# Side-chain replacements in a minibinder against a Jamesmcgillvirus tail protein

The starting design was an 85-residue minibinder that lay with two helices against its target, a tail protein from Jamesmcgillvirus. All complexes were predicted, and effects on binding were judged from computed interface scores rather than measured.

Target sequence: MSTIMNLDDLLEETMGSVEAAPEFCDPETGVYDFELLKIKADVREIKDANKKAEAEKEGRPLKWPIFIMTYALNPVEVAEGNLPIKPGSLFSEDFSFTEQGKPYFKARIQAILAANGATQEEIDNMSYKEMLLATEGTGLKGRMNITRTTYKRDDKEYTNHRVSNVVAIPQ

Starting design: SSGGGGKATPKERALVEALAETINRLMRESNDGPQKIRLFRAKVALVRMLDADRVDLDEVRRILRGLKREHNDEDVDELLRIAMQ

Modelled complex:
């Protein structure tokens, strides 16, 4: 395959030959194949003035580190009557990187690594820094259940997604 | 340069970074679990070199030779050529 191209040749490519970047989705309850695209470090902050005052009164932190996992999803099985997402649509979940949240973040990461064939020994000997750097760009794959729940409060609808049962894609 | 005592040179770092990116692509393309694990292990080794700022060039060469036998990939061939200089 030739890898040498000039700008004129590149510009003659029609836009129809290129897929637009994927969009985030709101997946229904179901089973999904996923590809882990990115793990991003971020900071969560309490923004609401009343919640800030409450947290300060109780001595709770106003900011804490989180990790955001971004996946590309492909539906495998979605409950009857629900419309499936467009294959490759984006979905994210986040984890607080606090003493309370670390076990959940570890559990997710080790399930993904194990689904891709890592041994428990390899996982346990890896630092979080090594894991983040080694997983970046690799497109680790698996299968997960997503459970979507909704509830209404004050005429506003709230949605929660829970990921579970991360396993290898069956061959 | 190579060996256990020195800081990685810019050329050594660039080689390892390019190899890590090549491994990323090979992992995304693979549908074979055992192959993915071999690639992932190689990537962990490279990440450790970058984090320590020390490149074990013999290990890089071993990784590249293994990749060459398994993947028949133009980037692997070019990186191996660079590593053998």
């Amino acid at each position: 395959m030739s890898t040498i191209m000039n700008l004129d040749d590149l510009l003659e490519e029609t836009m129809g030959s290129v897929e637009a970047a994927p969009e985030f989705c709101d997946p229904e309850t179901g089973v999904y194949d996923f590809e882990l695209l990115k793990i991003k470090a971020d900071v969560r902050e309490i923004k609401d003035a009343n919640k800030k005052a409450e947290a300060e009164k109780e001595g709770r932190p106003l900011k804490w580190p989180i990790f955001i996992m971004t996946y590309a999803l492909n539906p495998v099985e979605v409950a009857e009557g629900n419309l499936p997402i467009k294959p490759g649509s984006l979905f994210s979940e986040d984890f607080s990187f606090t003493e309370q949240g670390k076990p959940y973040f570890k559990a997710r990461i080790q399930a993904i690594l194990a689904a891709n064939g890592a041994t428990q020994e390899e996982i346990d000997n890896m630092s979080y820094k090594e894991m983040l750097l080694a997983t970046e760009g690799t497109g680790l794959k698996g299968r997960m259940n997503i459970t979507r729940t909704t509830y209404k409060r004050d005429d506003k609808e709230y949605t929660n997604h829970r990921v579970s049962n991360v396993v290898a894609i069956p061959q | 340069s190579s060996g256990g005592g020195g800081k990685a040179t810019p050329k050594e770092r660039a080689l390892v970074e390019a190899l890590a990116e090549t491994i990323n692509r090979l992992m995304r393309e693979s549908n074979d679990g055992p192959q993915k694990i071999r690639l992932f292990r190689a990537k962990v080794a490279l990440v450790r070199m970058l984090d320590a700022d020390r490149v074990d060039l013999d290990e890089v060469r071993r990784i590249l030779r293994g990749l060459k036998r398994e993947h028949n990939d133009e980037d692997v061939d070019e990186l191996l050529r660079i590593a053998m200089q």

The binder's first helix met a target loop, where N24 and R28 hydrogen-bonded to the backbone of target E136 and G137, and M27 rested on target T138. On the second helix, I37 lay against target N116 and G117, while F40 and V47 covered a nonpolar patch formed by target L113, M126, L133 and A134. Binder K43 hydrogen-bonded to the adjacent target backbone, and binder R41, R48 and D51 formed salt bridges with target E122, E130 and K129, respectively.

Each candidate carried replacements in the binder and was compared with its parent, the best design up to that point.

## 1. I37→M

The replacement I37→M was far superior to the starting design by the score. Methionine kept the contacts with target N116 and G117 and added A118. Fuller coverage of this stretch may have helped, although the change in contacts was modest for so large a gain. The candidate became the parent.

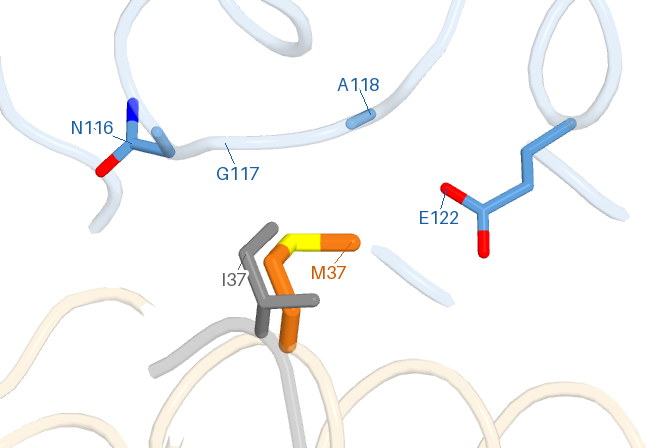
I37→M beside target N116, G117, A118 and E122, with the old side chain in gray, the new one in orange and target residues in blue. Only one of the repeated predictions is pictured each time, with dashes for its possible hydrogen bonds; a bond that most other predictions lack is treated as absent in the text.

## 2. N24→K

By the score, N24→K was inferior to the parent. Lysine still touched target G137 but lost asparagine's hydrogen bond to the E136 backbone. Binder K43 also lost its bonds to target A134 and E136, and a new bond from binder K36 to the target T138 backbone apparently did not compensate. N24 was retained.

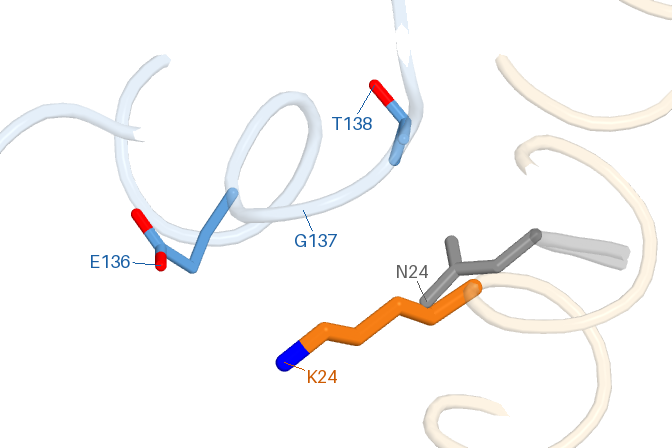
N24→K beside target E136, G137 and T138.

## 3. D51→M

D51→M gave a far superior score and was carried forward. Aspartate had touched only target K129, forming a salt bridge. Methionine gave up that pairing but lay against K129, E130 and L133. Broader nonpolar contact probably outweighed the bridge, and removing a negative charge near target E130 may also have helped.

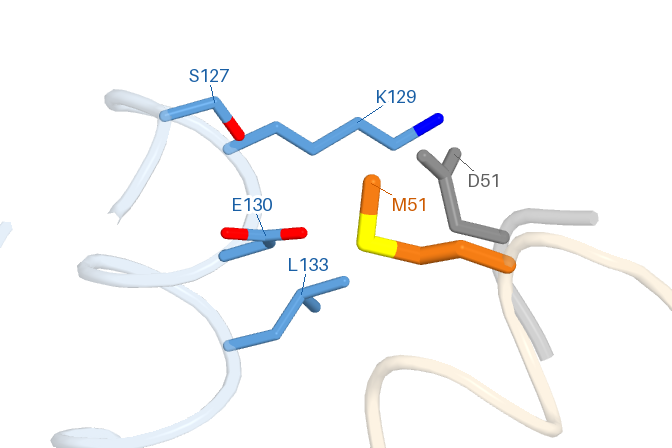
D51→M with target S127, K129, E130 and L133.

## 4. F40→G

The candidate bearing F40→G scored as far inferior and was set aside. Phenylalanine had nestled among target L113, M126, A134 and T135, whereas the glycine variant could not be placed reliably on the target. Removing the ring presumably emptied a hydrophobic site, and glycine may also have loosened the binder's helix.

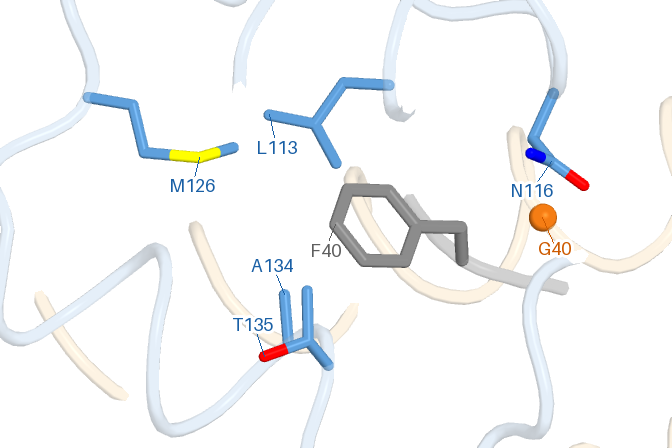
F40→G with target L113, N116, M126, A134 and T135.

## 5. K43→D

With K43→D, the score was far inferior to the parent's. Lysine had touched target A134 and hydrogen-bonded to the backbone of L133, A134 and E136. With aspartate, the prediction yielded no dependable arrangement of the complex. A likely reason is that a short carboxylate cannot donate hydrogen bonds to backbone carbonyls as lysine's ammonium group does. K43 stayed.

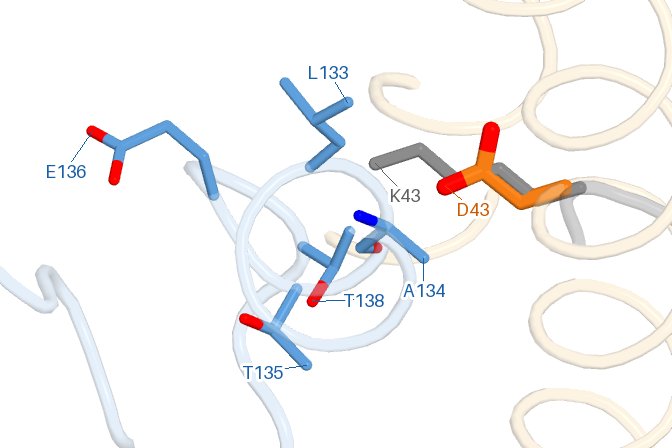
K43→D with target L133, A134, T135, E136 and T138.

## 6. M27→Y

M27→Y proved inferior by the score and was not kept. Tyrosine preserved methionine's contact with target T138, reached L140 and formed a hydrogen bond to N116. These added contacts did not explain the decline.

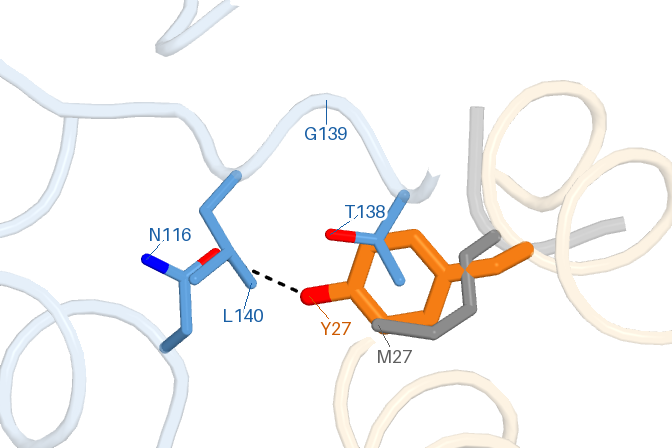
M27→Y near target N116, T138, G139 and L140.

## 7. F40→Y + K43→L

Together, F40→Y + K43→L were far inferior by the score, leaving the parent unchanged. Tyrosine retained phenylalanine's contacts and added a hydrogen bond to target T135. Leucine still touched target A134 but made none of lysine's backbone bonds. Elsewhere, binder K36 gained a bond to the target G139 backbone, and binder N24 lost contact with target G137. Losing lysine's bonds was a plausible cause, consistent with candidate 5, but neither replacement was tested alone.

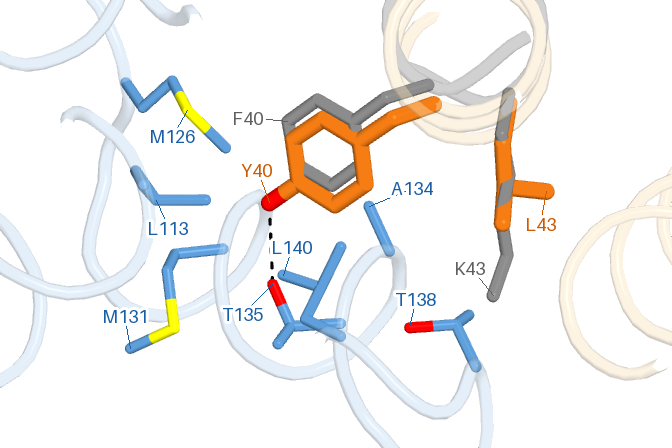
F40→Y + K43→L among target residues including L113, M126, A134 and T135.

## 8. K36→V + M37→I

The score rated K36→V + M37→I superior, and both replacements passed into the parent. Binder K36 had only grazed target N116, G139 and K141, and valine was similarly peripheral, near N116 and L140. The restored isoleucine touched target N116, G117 and A118, so reaching A118 did not require methionine. Binder R28 also gained a backbone hydrogen bond with target K141. The pair may have let the binder settle a little differently, but their separate shares in this step were unresolved.

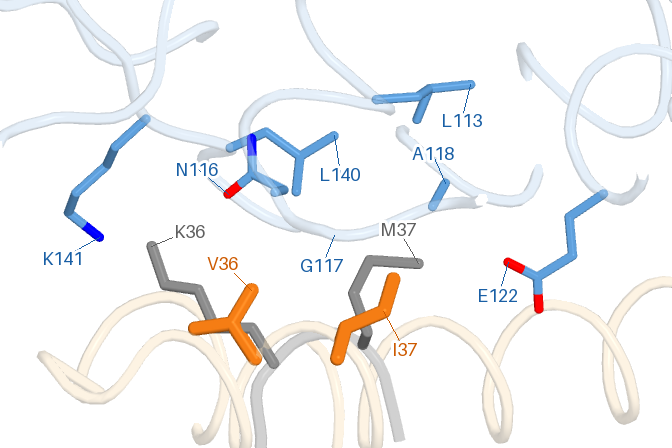
K36→V + M37→I among target residues including N116, G117, A118, L140 and K141.

## 9. R28→F + M51→Q

R28→F + M51→Q produced a far inferior score, and neither was adopted. Phenylalanine kept the backbone bond with target K141, but exchanged arginine's bond to the G137 backbone and its contact with T138 for contacts with target E35 and G139. Glutamine touched target K129 and L133 but no longer E130. The lost loop bond, the more polar residue at binder position 51, or both could have been responsible.

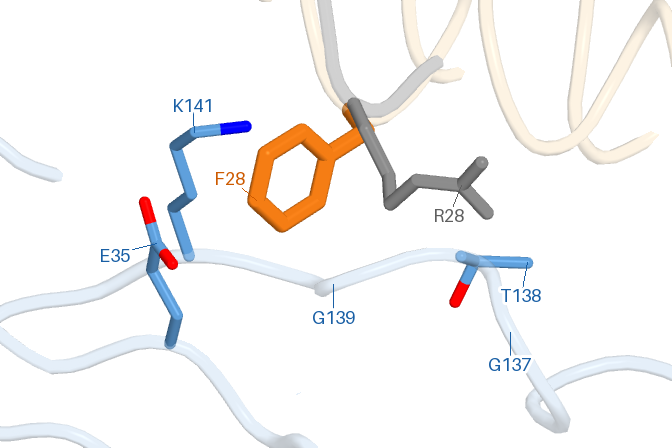
R28→F with target E35, G137, T138, G139 and K141.

## 10. G33→N

G33→N left the score essentially level. Glycine had skimmed target N116 and Q171, and asparagine additionally brushed A115, A168 and I169. All these contacts were marginal, which probably explained the indifference. The parent kept G33.

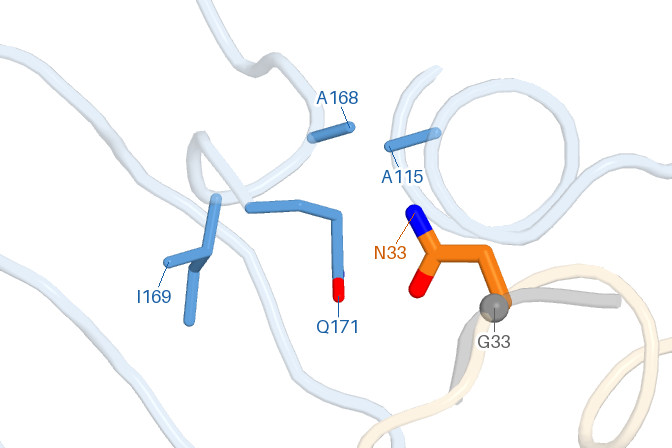
G33→N near target A115, A168, I169 and Q171.

## 11. K43→N

Judged by the score, K43→N was far inferior, so lysine remained. Asparagine scarcely reached target A134 and lost the bonds to the backbone of L133, A134 and E136. Binder R28 gained contact with target G137, and binder R41 bonded to the target G117 backbone, without offsetting the loss. Since asparagine can donate hydrogen bonds, the result suggested that lysine's length or positive charge also mattered.

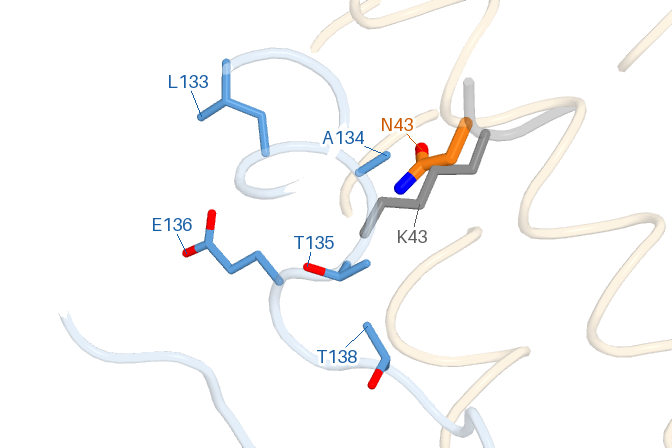
K43→N with target L133, A134, T135, E136 and T138.

## 12. M51→E

The replacement M51→E scored as inferior to the parent. Glutamate restored a salt bridge with target K129 and kept contact with L133, but lost contact with E130. As with the original aspartate, an acid near target E130 seemed less suitable than a flexible nonpolar side chain, and M51 was retained.

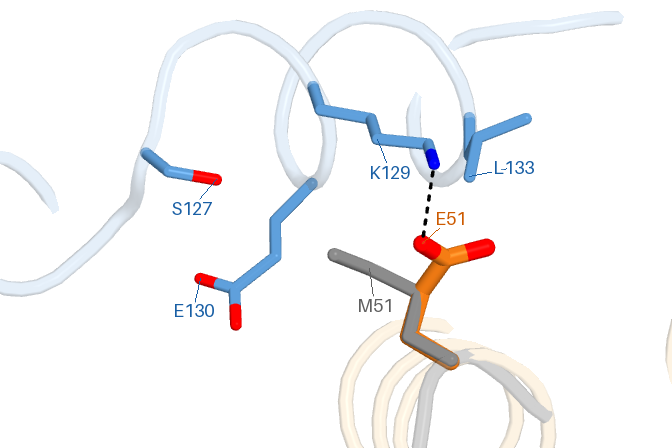
M51→E with target S127, K129, E130 and L133.

## 13. R28→N + R48→E

The combination R28→N + R48→E was far inferior by the score and was dropped. In the parent, R28 had engaged target G137, T138 and K141, while R48 bonded to the target N125 backbone and formed a salt bridge with E130. The variant had no reliably predicted position on the target. Repulsion between binder E48 and target E130 was plausible, but could not be separated from the effect of shortening residue 28.

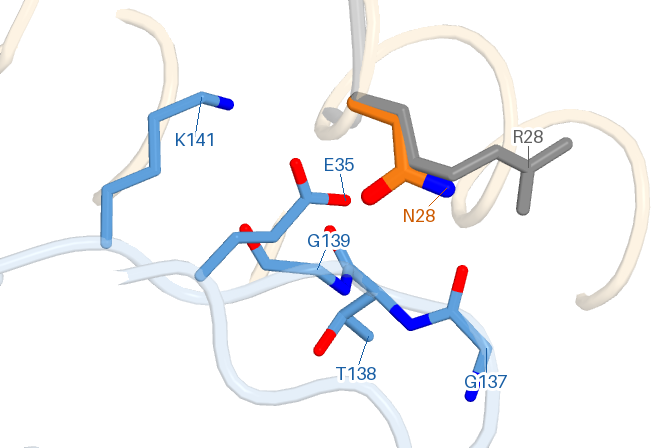
R28→N, with the variant superposed on the parent's pose, beside target E35, G137, T138, G139 and K141.

## 14. V47→Y

For V47→Y, the score was far inferior. Valine had sat against target L133 and A134, whereas tyrosine left the binder's placement uncertain. The large ring probably could not fit where the binder and target helices came close together. V47 was kept.

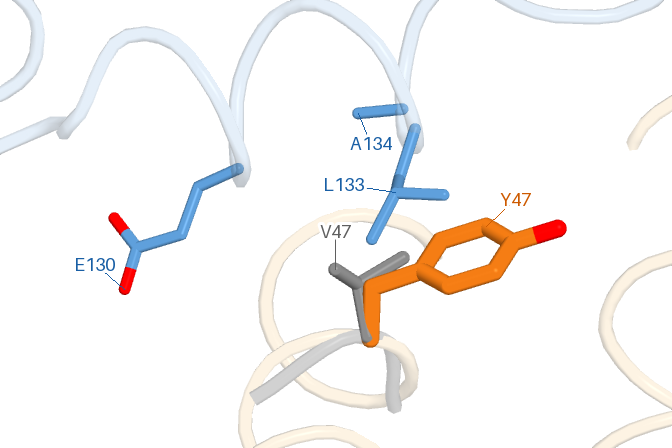
V47→Y facing target E130, L133 and A134.

## 15. V44→F

V44→F was comparable to the parent by the score and was not carried forward. Valine had made only glancing contact with target M126 and A134, while phenylalanine rested against M126 and E130. There appeared to be room for a ring here, though filling it brought no clear predicted benefit.

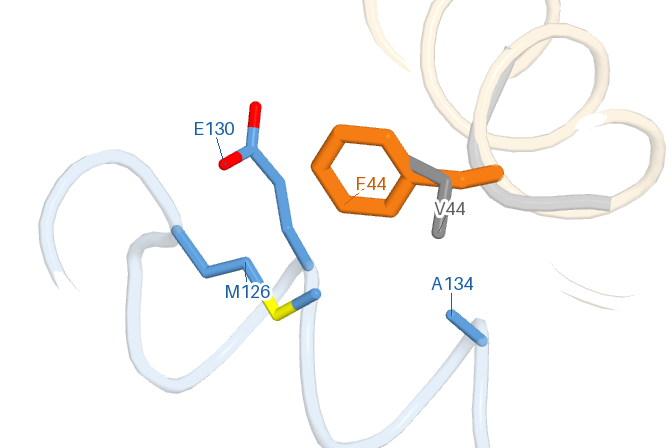
V44→F with target M126, E130 and A134.

## The final design and the target's preferences

Candidate 8 was the best overall, far superior to the start by the score and with a confidently predicted interface. Because position 37 had returned to isoleucine, it differed from the start only by K36→V + D51→M.

Final design: SSGGGGKATPKERALVEALAETINRLMRESNDGPQVIRLFRAKVALVRMLMADRVDLDEVRRILRGLKREHNDEDVDELLRIAMQ

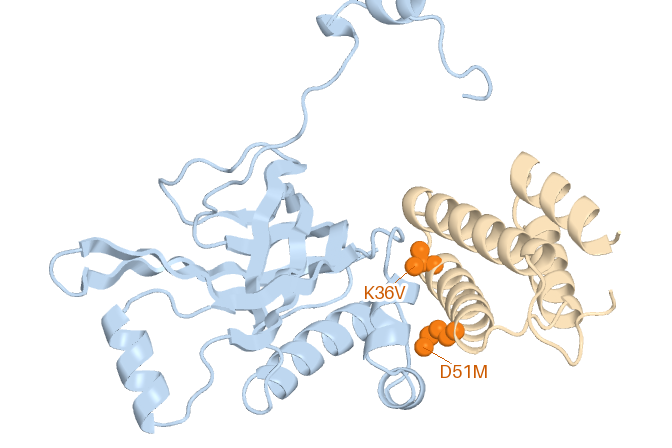
The final complex, with the target in pale blue, the binder in pale orange and the side chains that differ from the start as orange spheres.

The predictions favored an interface centered on the binder's second helix: phenylalanine at 40 in the target's hydrophobic patch, compact valine at 47 against target L133 and A134, and a long, positively charged lysine at 43 reaching the target backbone. At binder position 51, nonpolar methionine was preferred to either acid, despite their salt bridges. Isoleucine or methionine at 37 could cover target N116 to A118, with isoleucine accompanied by V36 in the best design.

Around this center, the predictions favored keeping binder N24, M27 and R28 along the target loop, and R48 opposite target E130, although those arginines were replaced only in double changes. Binder R41, paired with target E122, was never varied. Extra bulk at binder positions 33 and 44 was tolerated without gain. For predicted binding, the main changes to avoid were removing the ring at 40, shortening or neutralizing K43, and placing a bulky aromatic residue at 47.